Point mutations in a minibinder against a protein E-like domain

The target was the surface-adhesin protein E-like domain-containing protein from unclassified Betaproteobacteria.

Target sequence: MTEHCSRSTNALAHIAARFFAIFALVPFHAIADWQQIDQTESMVIYLDIDGITKISEDKRGVNNLIDFFIPQVAELNGKQITFQSFVREIEVDCRTYKQKTLRIIFFERTHASGQEVYRSEINSEWRDNPPTTGSGLLVDLACMPRSI

Starting binder sequence: NTITLKNDDEIITVTYDKPYTYEDGGKEITYISATDEDGRKVSLAANDIDEKKGKTKTVFFLMDFDNFEPKEYTLV

This is the structural model for those sequences.
């Protein structure tokens, strides 16, 4: 097809408006700069390092992405879901080096892509960071004086 | 029904009701709704991981519903 929009300013504006609306509906957070911080036999663990925020003097907000090599199934709150990635929205206390999960969001495909299949507001208790999942590195990175 | 799992840090026992099995991409995946030693409900998923030379290894993921920090285990 020839450039059908080249003959009409209204057609170009119509296409641009549709494209702009579609782009506005795609959540920008889905394009986070995920940096791999660990890998196990079944999953890859990422952190959104550039998206780390200061919540308060000693607390940081950070997003942790888990990608699975194979789709997973879980029963969550009586619902069976199938997913291949999830994002933990966490708060880190840089004085105590503890973390707290605020929210978790599950996605159909890797890299927080595809349909969101489940989310939950967790607001967990503060907990220590076990060494087996890269959690210690997560806290170290979140608490580094690298961004304000 | 119980299953004993290990990793580098710990050995745990979980109690499960009924495993589910399904296929995805020609691989069989087993899901287990389970209860940990403290009586909390957890999600345990068994994944068969292809190793070099055609061997298969089963890896278990345990996720509690309080933190959703996945932990990886193998069968004792």
């Amino acid at each position: 097809m020839t450039e059908h929009c080249s003959r009409s300013t209204n057609a170009l504006a119509h296409i641009a408006a549709r494209f702009f609306a579609i782009f506005a509906l795609v959540p920008f957070h889905a394009i986070a700069d995920w940096q791999q911080i660990d890998q196990t036999e079944s999953m890859v663990i990422y952190l959104d390092i550039d998206g780390i925020t200061k919540i308060s003097e000693d607390k940081r907000g950070v997003n942790n992405l888990i990608d699975f090599f194979i789709p997973q199934v879980a029963e969550l709150n009586g619902k069976q879901i199938t997913f291949q990635s999830f994002v933990r929205e966490i708060e880190v206390d840089c004085r105590t080096y503890k973390q707290k999960t605020l929210r978790i969001i599950f996605f159909e495909r890797t890299h927080a892509s595809g349909q969101e299949v489940y989310r939950s507001e967790i607001n967990s208790e503060w907990r220590d960071n076990p060494p087996t999942t890269g959690s210690g590195l997560l806290v170290d990175l979140a608490c580094m004086p690298r961004s304000i | 029904n119980t299953i004993t799992l290990k990793n580098d840090d710990e050995i745990i026992t979980v109690t499960y009701d009924k495993p589910y099995t399904y296929e995805d991409g020609g691989k069989e995946i087993t899901y287990i709704s389970a209860t940990d030693e403290d009586g909390r409900k957890v999600s345990l998923a068994a994944n068969d991981i292809d190793e070099k030379k055609g061997k298969t290894k089963t890896v278990f993921f345990l996720m509690d519903f309080d933190n959703f920090e996945p932990k990886e285990y193998t069968l004792v």

All structures and binding effects described here were computed, and none were measured.

Design 1. Y31R, in binder strand 4, ranked worse than the starting sequence. The tyrosine had rested against target Val73, and with arginine the binder could not be placed reliably. A flexible, charged side chain was probably a poor substitute for a ring beside that hydrophobic residue.

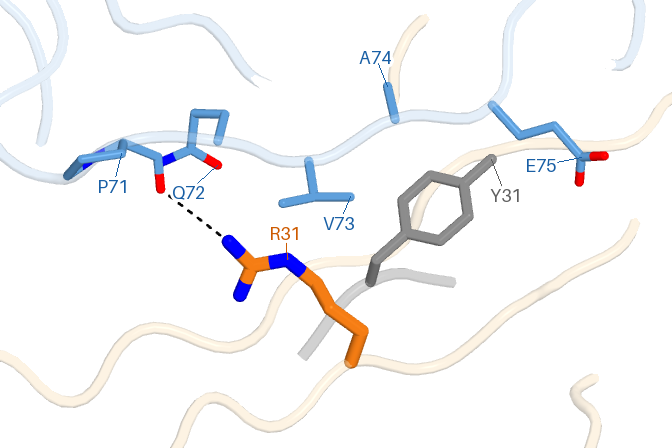
Y31R near target Gln72, Val73 and Ala74, with the old side chain gray, the new one orange and target residues blue. In every panel, a dashed line is a polar contact in that particular model; only those that persist from model to model count as bonds in the text.

Design 2. F61K, in strand 6, was predicted to be deleterious. Binder Phe61 had contacted target Ser42, Met43, Phe68 and Gln72, whereas the lysine variant gave no dependable model of the complex. The likely cost was burying a charge against a partly hydrophobic surface.

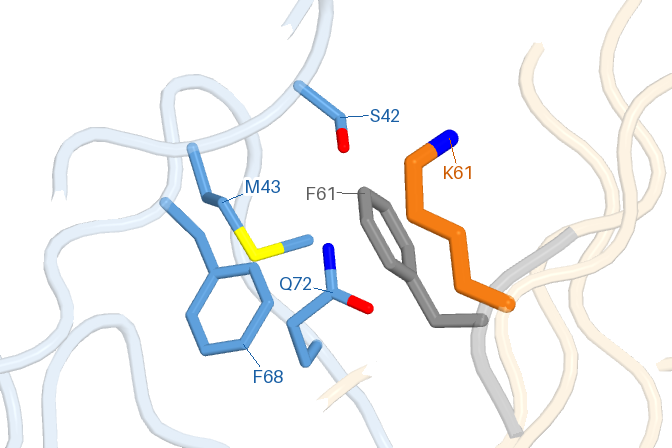
F61K beside target Ser42, Met43, Phe68 and Gln72.

Design 3. E72D, in strand 7, ranked far better and became the parent sequence. Like the glutamate, the aspartate hydrogen-bonded to target Thr40 and Ser42 and to the backbone of Glu41 and Ser42. Elsewhere, binder Ile29 gained target Pro71 and binder Tyr31 gained target Gln80, while binder Pro70 lost target Phe86. Making the same bonds with a shorter side chain may have seated the binder better.

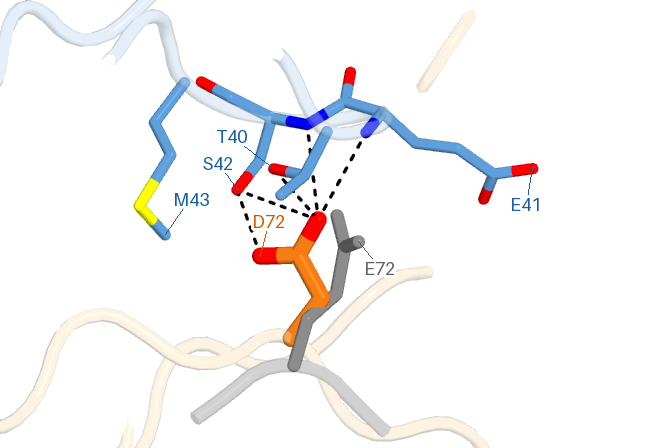
E72D with target Thr40, Glu41, Ser42 and Met43.

Design 4. F61V was predicted to boost binding greatly and was carried forward with E72D. In the parent sequence, binder Phe61 lay against target Met43, Phe68 and Phe86, but valine only grazed the target. Nearby, binder Met63, Glu69 and Pro70 picked up target Phe86, Arg88 and Phe68, respectively. A smaller nonpolar residue plausibly let these neighbors settle in, without the charge that lysine had brought.

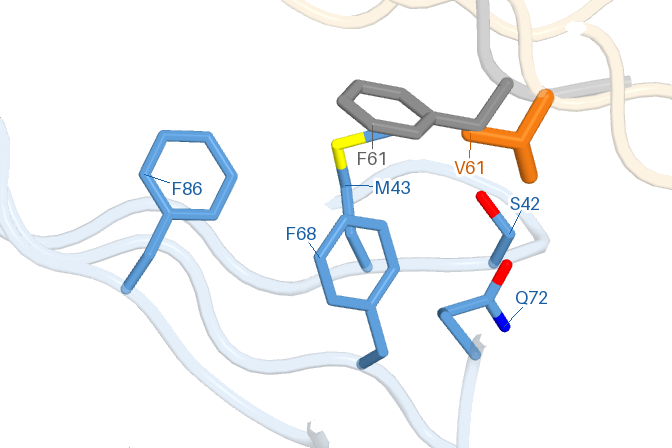
F61V among target Ser42, Met43, Phe68, Gln72 and Phe86.

Design 5. L75V, in strand 7, was predicted to be neutral and was not kept. Neither side chain made a lasting contact with the target, which fits the result. A new contact between binder Val61 and target Phe68 brought no evident advantage.

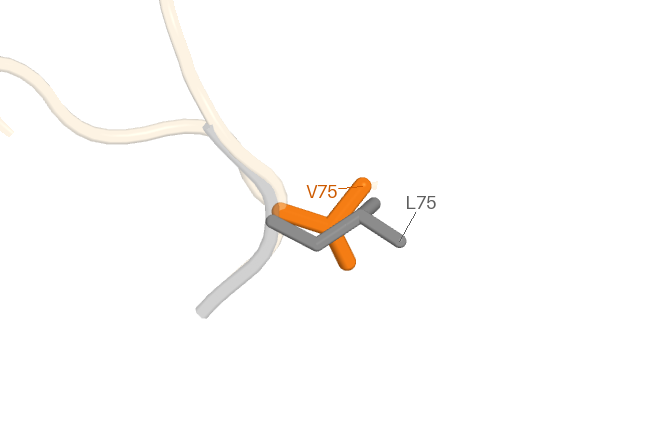
L75V, with no target residue near enough to draw.

Design 6. F68Q, in the loop between strands 6 and 7, ranked far worse than the parent sequence. Binder Phe68 had nestled among target Leu76, Phe86, Ile104, Phe106 and Ile122, with a backbone hydrogen bond to target Arg88. Glutamine only brushed Arg88, and binder Asn67 also lost its backbone bond to that residue. The ring appeared to anchor the loop in a hydrophobic pocket that a polar amide could not satisfy.

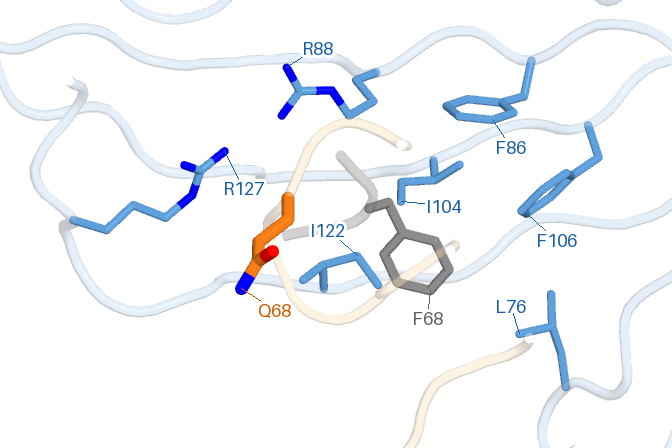
Binder F68Q with target Leu76, Phe86, Arg88, Ile104, Phe106 and Ile122.

Design 7. S43F, in strand 5, left the ranking about unchanged, so the serine stayed. It had scarcely reached target Val73 and Ala74, while phenylalanine lay against target Gln72 and Ala74. Losses elsewhere may have offset the added packing, including the salt bridge from binder Glu69 to target Arg88 and the contact of binder Met63 with target Phe106.

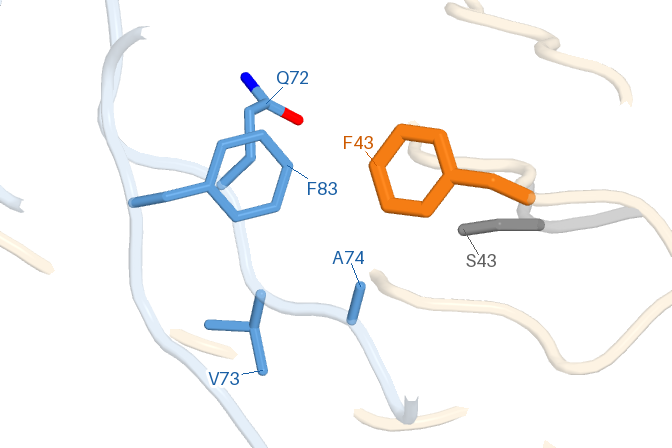
S43F next to target Gln72, Val73, Ala74 and Phe83.

Design 8. D72Q was expected to hurt binding, and the aspartate was retained. Glutamine still hydrogen-bonded to target Thr40 and Ser42 but missed the backbone of Glu41, and binder Glu69 lost its bond to target Ser135. Since glutamate had also ranked below aspartate, this target loop seemed to prefer a short side chain, with a carboxylate perhaps well suited to its backbone NH groups.

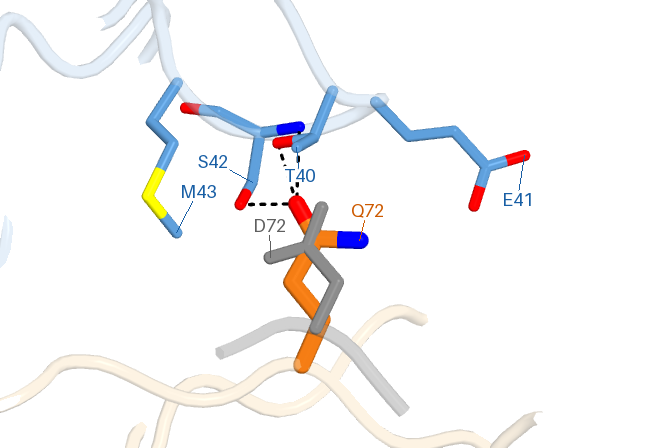
D72Q alongside target Thr40, Glu41, Ser42 and Met43.

Design 9. A45N, in strand 5, was predicted to be beneficial and joined E72D and F61V in the parent sequence. Alanine had made only marginal contact with target Gln72 and Val73. Asparagine leaned on Gln72 and hydrogen-bonded to the Val73 backbone, so the gain probably came from satisfying an exposed polar group on that target strand. Binder Val61 also gained target Phe68 and Gln72, and binder Met63 gained target Phe83, although binder Tyr31 lost its packing against target Glu75.

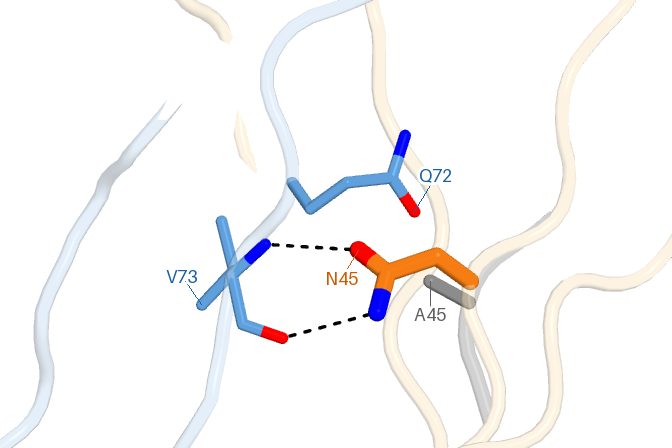
A45N with target Gln72 and Val73.

Design 10. N47L, also in strand 5, ranked about the same as the new parent sequence and was set aside. Leucine preserved the contact with target Ile70 but gave up the hydrogen bond to target Gln72, and binder Val61 slipped off target Phe68. That hydrogen bond apparently contributed little on balance.

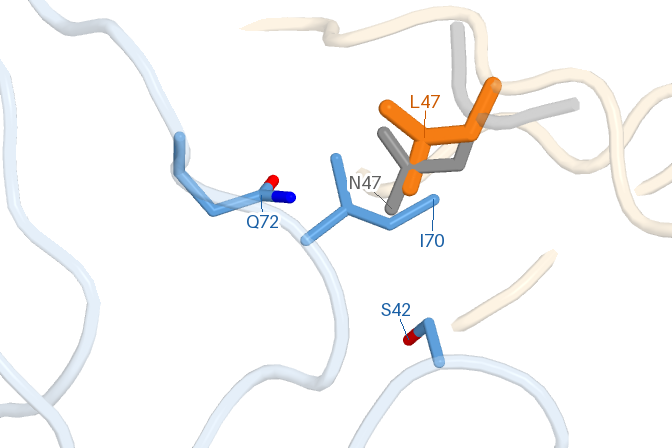
N47L near target Ser42, Ile70 and Gln72.

Design 11. K57E, in strand 6, was predicted to diminish binding sharply. The lysine had lain against target Glu41 and formed a salt bridge with it, whereas glutamate hardly reached it. Binder Val61 and Met63 also lost target Phe68 and Phe83, respectively. Turning attraction into repulsion likely disturbed the fit beyond the mutated site.

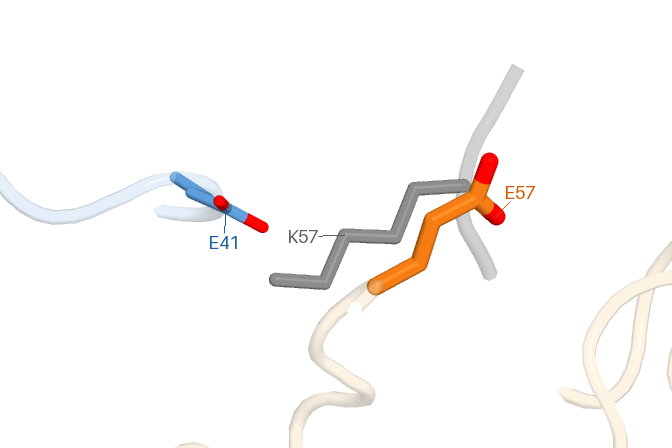
K57E and target Glu41, with the old binder superimposed on the new pose.

Design 12. E51V, in strand 5, made no clear difference to the ranking and was not adopted. The glutamate had sat close to target Glu41, and valine removed this pairing of like charges without forming a stable contact of its own. The repulsion was presumably mild, as it can be between flexible groups in water.

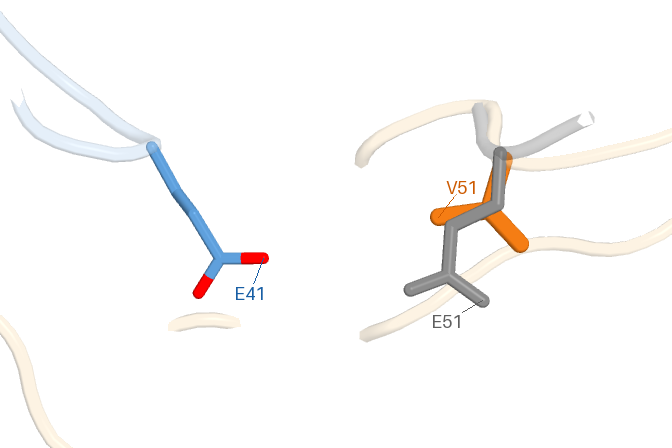
E51V with target Glu41.

Design 13. N45D was expected to hurt binding severely. Aspartate lost both the packing against target Gln72 and the hydrogen bond to the target Val73 backbone. Hydrogen bonds from binder Tyr31 to target Glu75 and from binder Phe68 to target Arg88 disappeared too. Asparagine's side chain can donate a hydrogen bond and a charged aspartate's cannot, so one explanation is that the carboxylate faced a backbone carbonyl, a penalty the original alanine would have avoided.

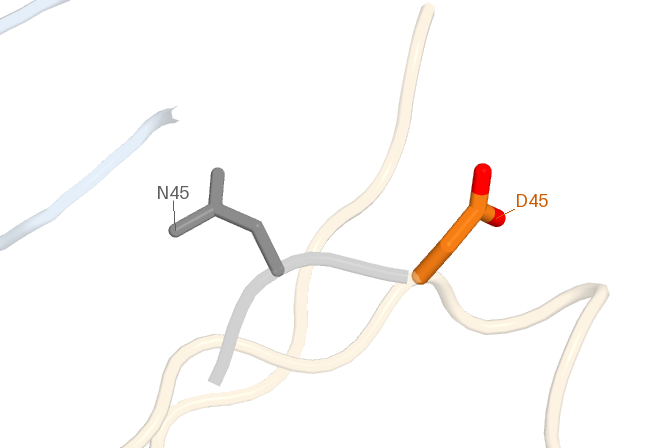
N45D, with the old binder overlaid on the new pose and no target residue close enough to show.

Design 14. N47M was predicted to be neutral, leaving the parent sequence as it was. Methionine, like leucine, stayed against target Ile70 and dropped the hydrogen bond to target Gln72. Binder Tyr22 lost target Val73, and binder Val61 lost target Phe68 and Gln72, without evident cost. Position 47 seemed to tolerate polar and nonpolar side chains alike.

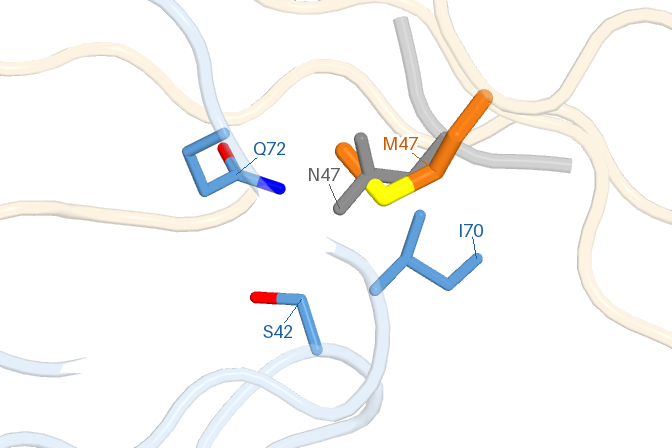
N47M beside target Ser42, Ile70 and Gln72.

Design 15. With D24N, in strand 3, the design ranked about level with the parent sequence and was not carried forward. Asparagine turned a glancing contact with target Pro71 into closer packing. That gain may have been canceled as binder Val61 lost target Phe68 and binder Phe68 stopped resting against target Arg88.

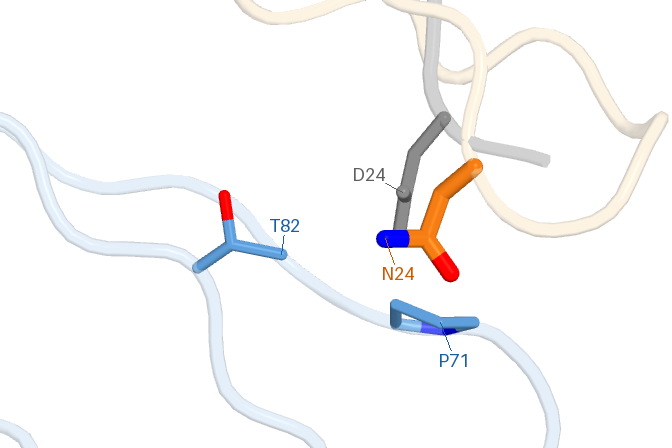
D24N with target Pro71 and Thr82.

Design 16. D66N, in the loop after strand 6, was expected neither to help nor to hurt, and was left out. Aspartate had only skimmed target Ile122 and Ser124, and asparagine skimmed just Ile122, consistent with a peripheral position. Other contacts shifted both ways: for example, binder Glu69 gained a hydrogen bond to target Thr132, while binder Tyr31 lost its bond to the target Glu75 backbone.

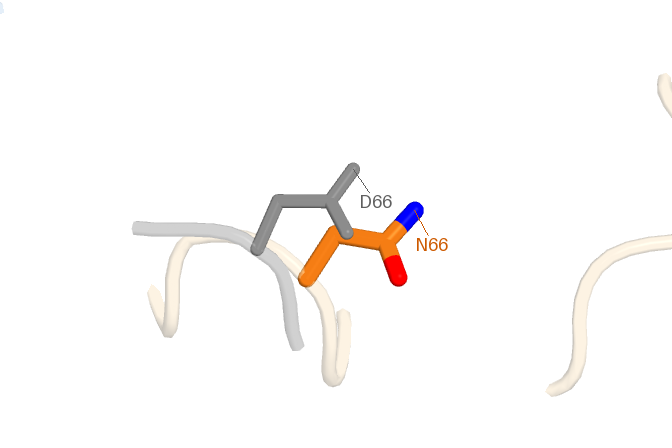
D66N, with no target residue within drawing distance.

Design 17. M63I, in strand 6, ranked about the same, and the methionine was kept. It had spanned target Phe83, Phe86 and Phe106, while isoleucine reached only Phe83. The contacts did not explain why this loss was tolerated.

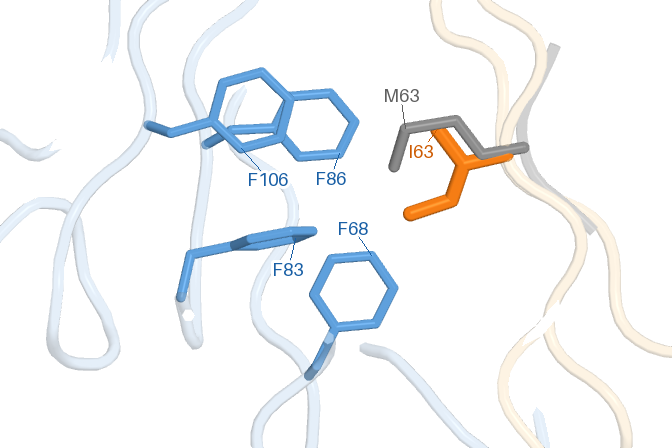
M63I with target Phe68, Phe83, Phe86 and Phe106.

The best design overall was A45N+F61V+E72D. It ranked far better than the starting sequence, and its interface was predicted with confidence.

Final binder sequence: NTITLKNDDEIITVTYDKPYTYEDGGKEITYISATDEDGRKVSLNANDIDEKKGKTKTVFVLMDFDNFEPKDYTLV

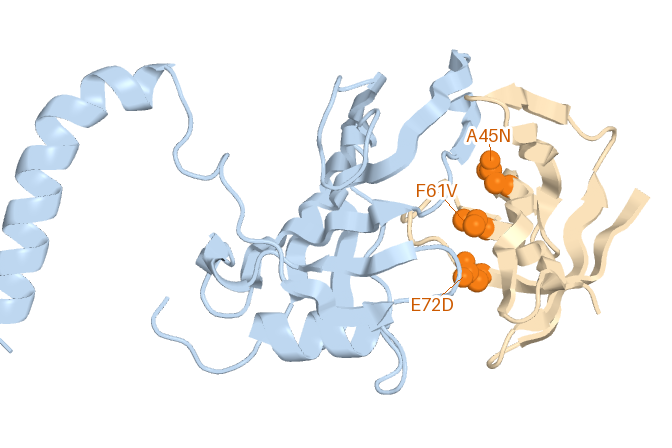
The final complex, with the target pale blue, the binder pale orange and the side chains of A45N+F61V+E72D as orange spheres.

For this target, the predictions favored a hydrophobic anchor supported by closely fitted polar contacts. Binder position 68 called for a large nonpolar side chain such as phenylalanine in the pocket lined by target Leu76, Phe86, Ile104, Phe106 and Ile122. Binder position 61 did best with a small nonpolar valine. The preferred polar residues were aspartate at binder position 72 for the target loop from Thr40 to Ser42, asparagine at 45 for the target Val73 backbone, and a positive lysine at 57 opposite target Glu41. Tyrosine was favored over arginine at binder position 31, beside target Val73.

The predictions disfavored a polar residue at binder position 68, positive charge at 31 or 61, negative charge at 45 or 57, and longer side chains at 72. The mutations tried at binder positions 24, 43, 47, 51, 63, 66 and 75 changed little, even where they added packing or removed an unfavorable charge.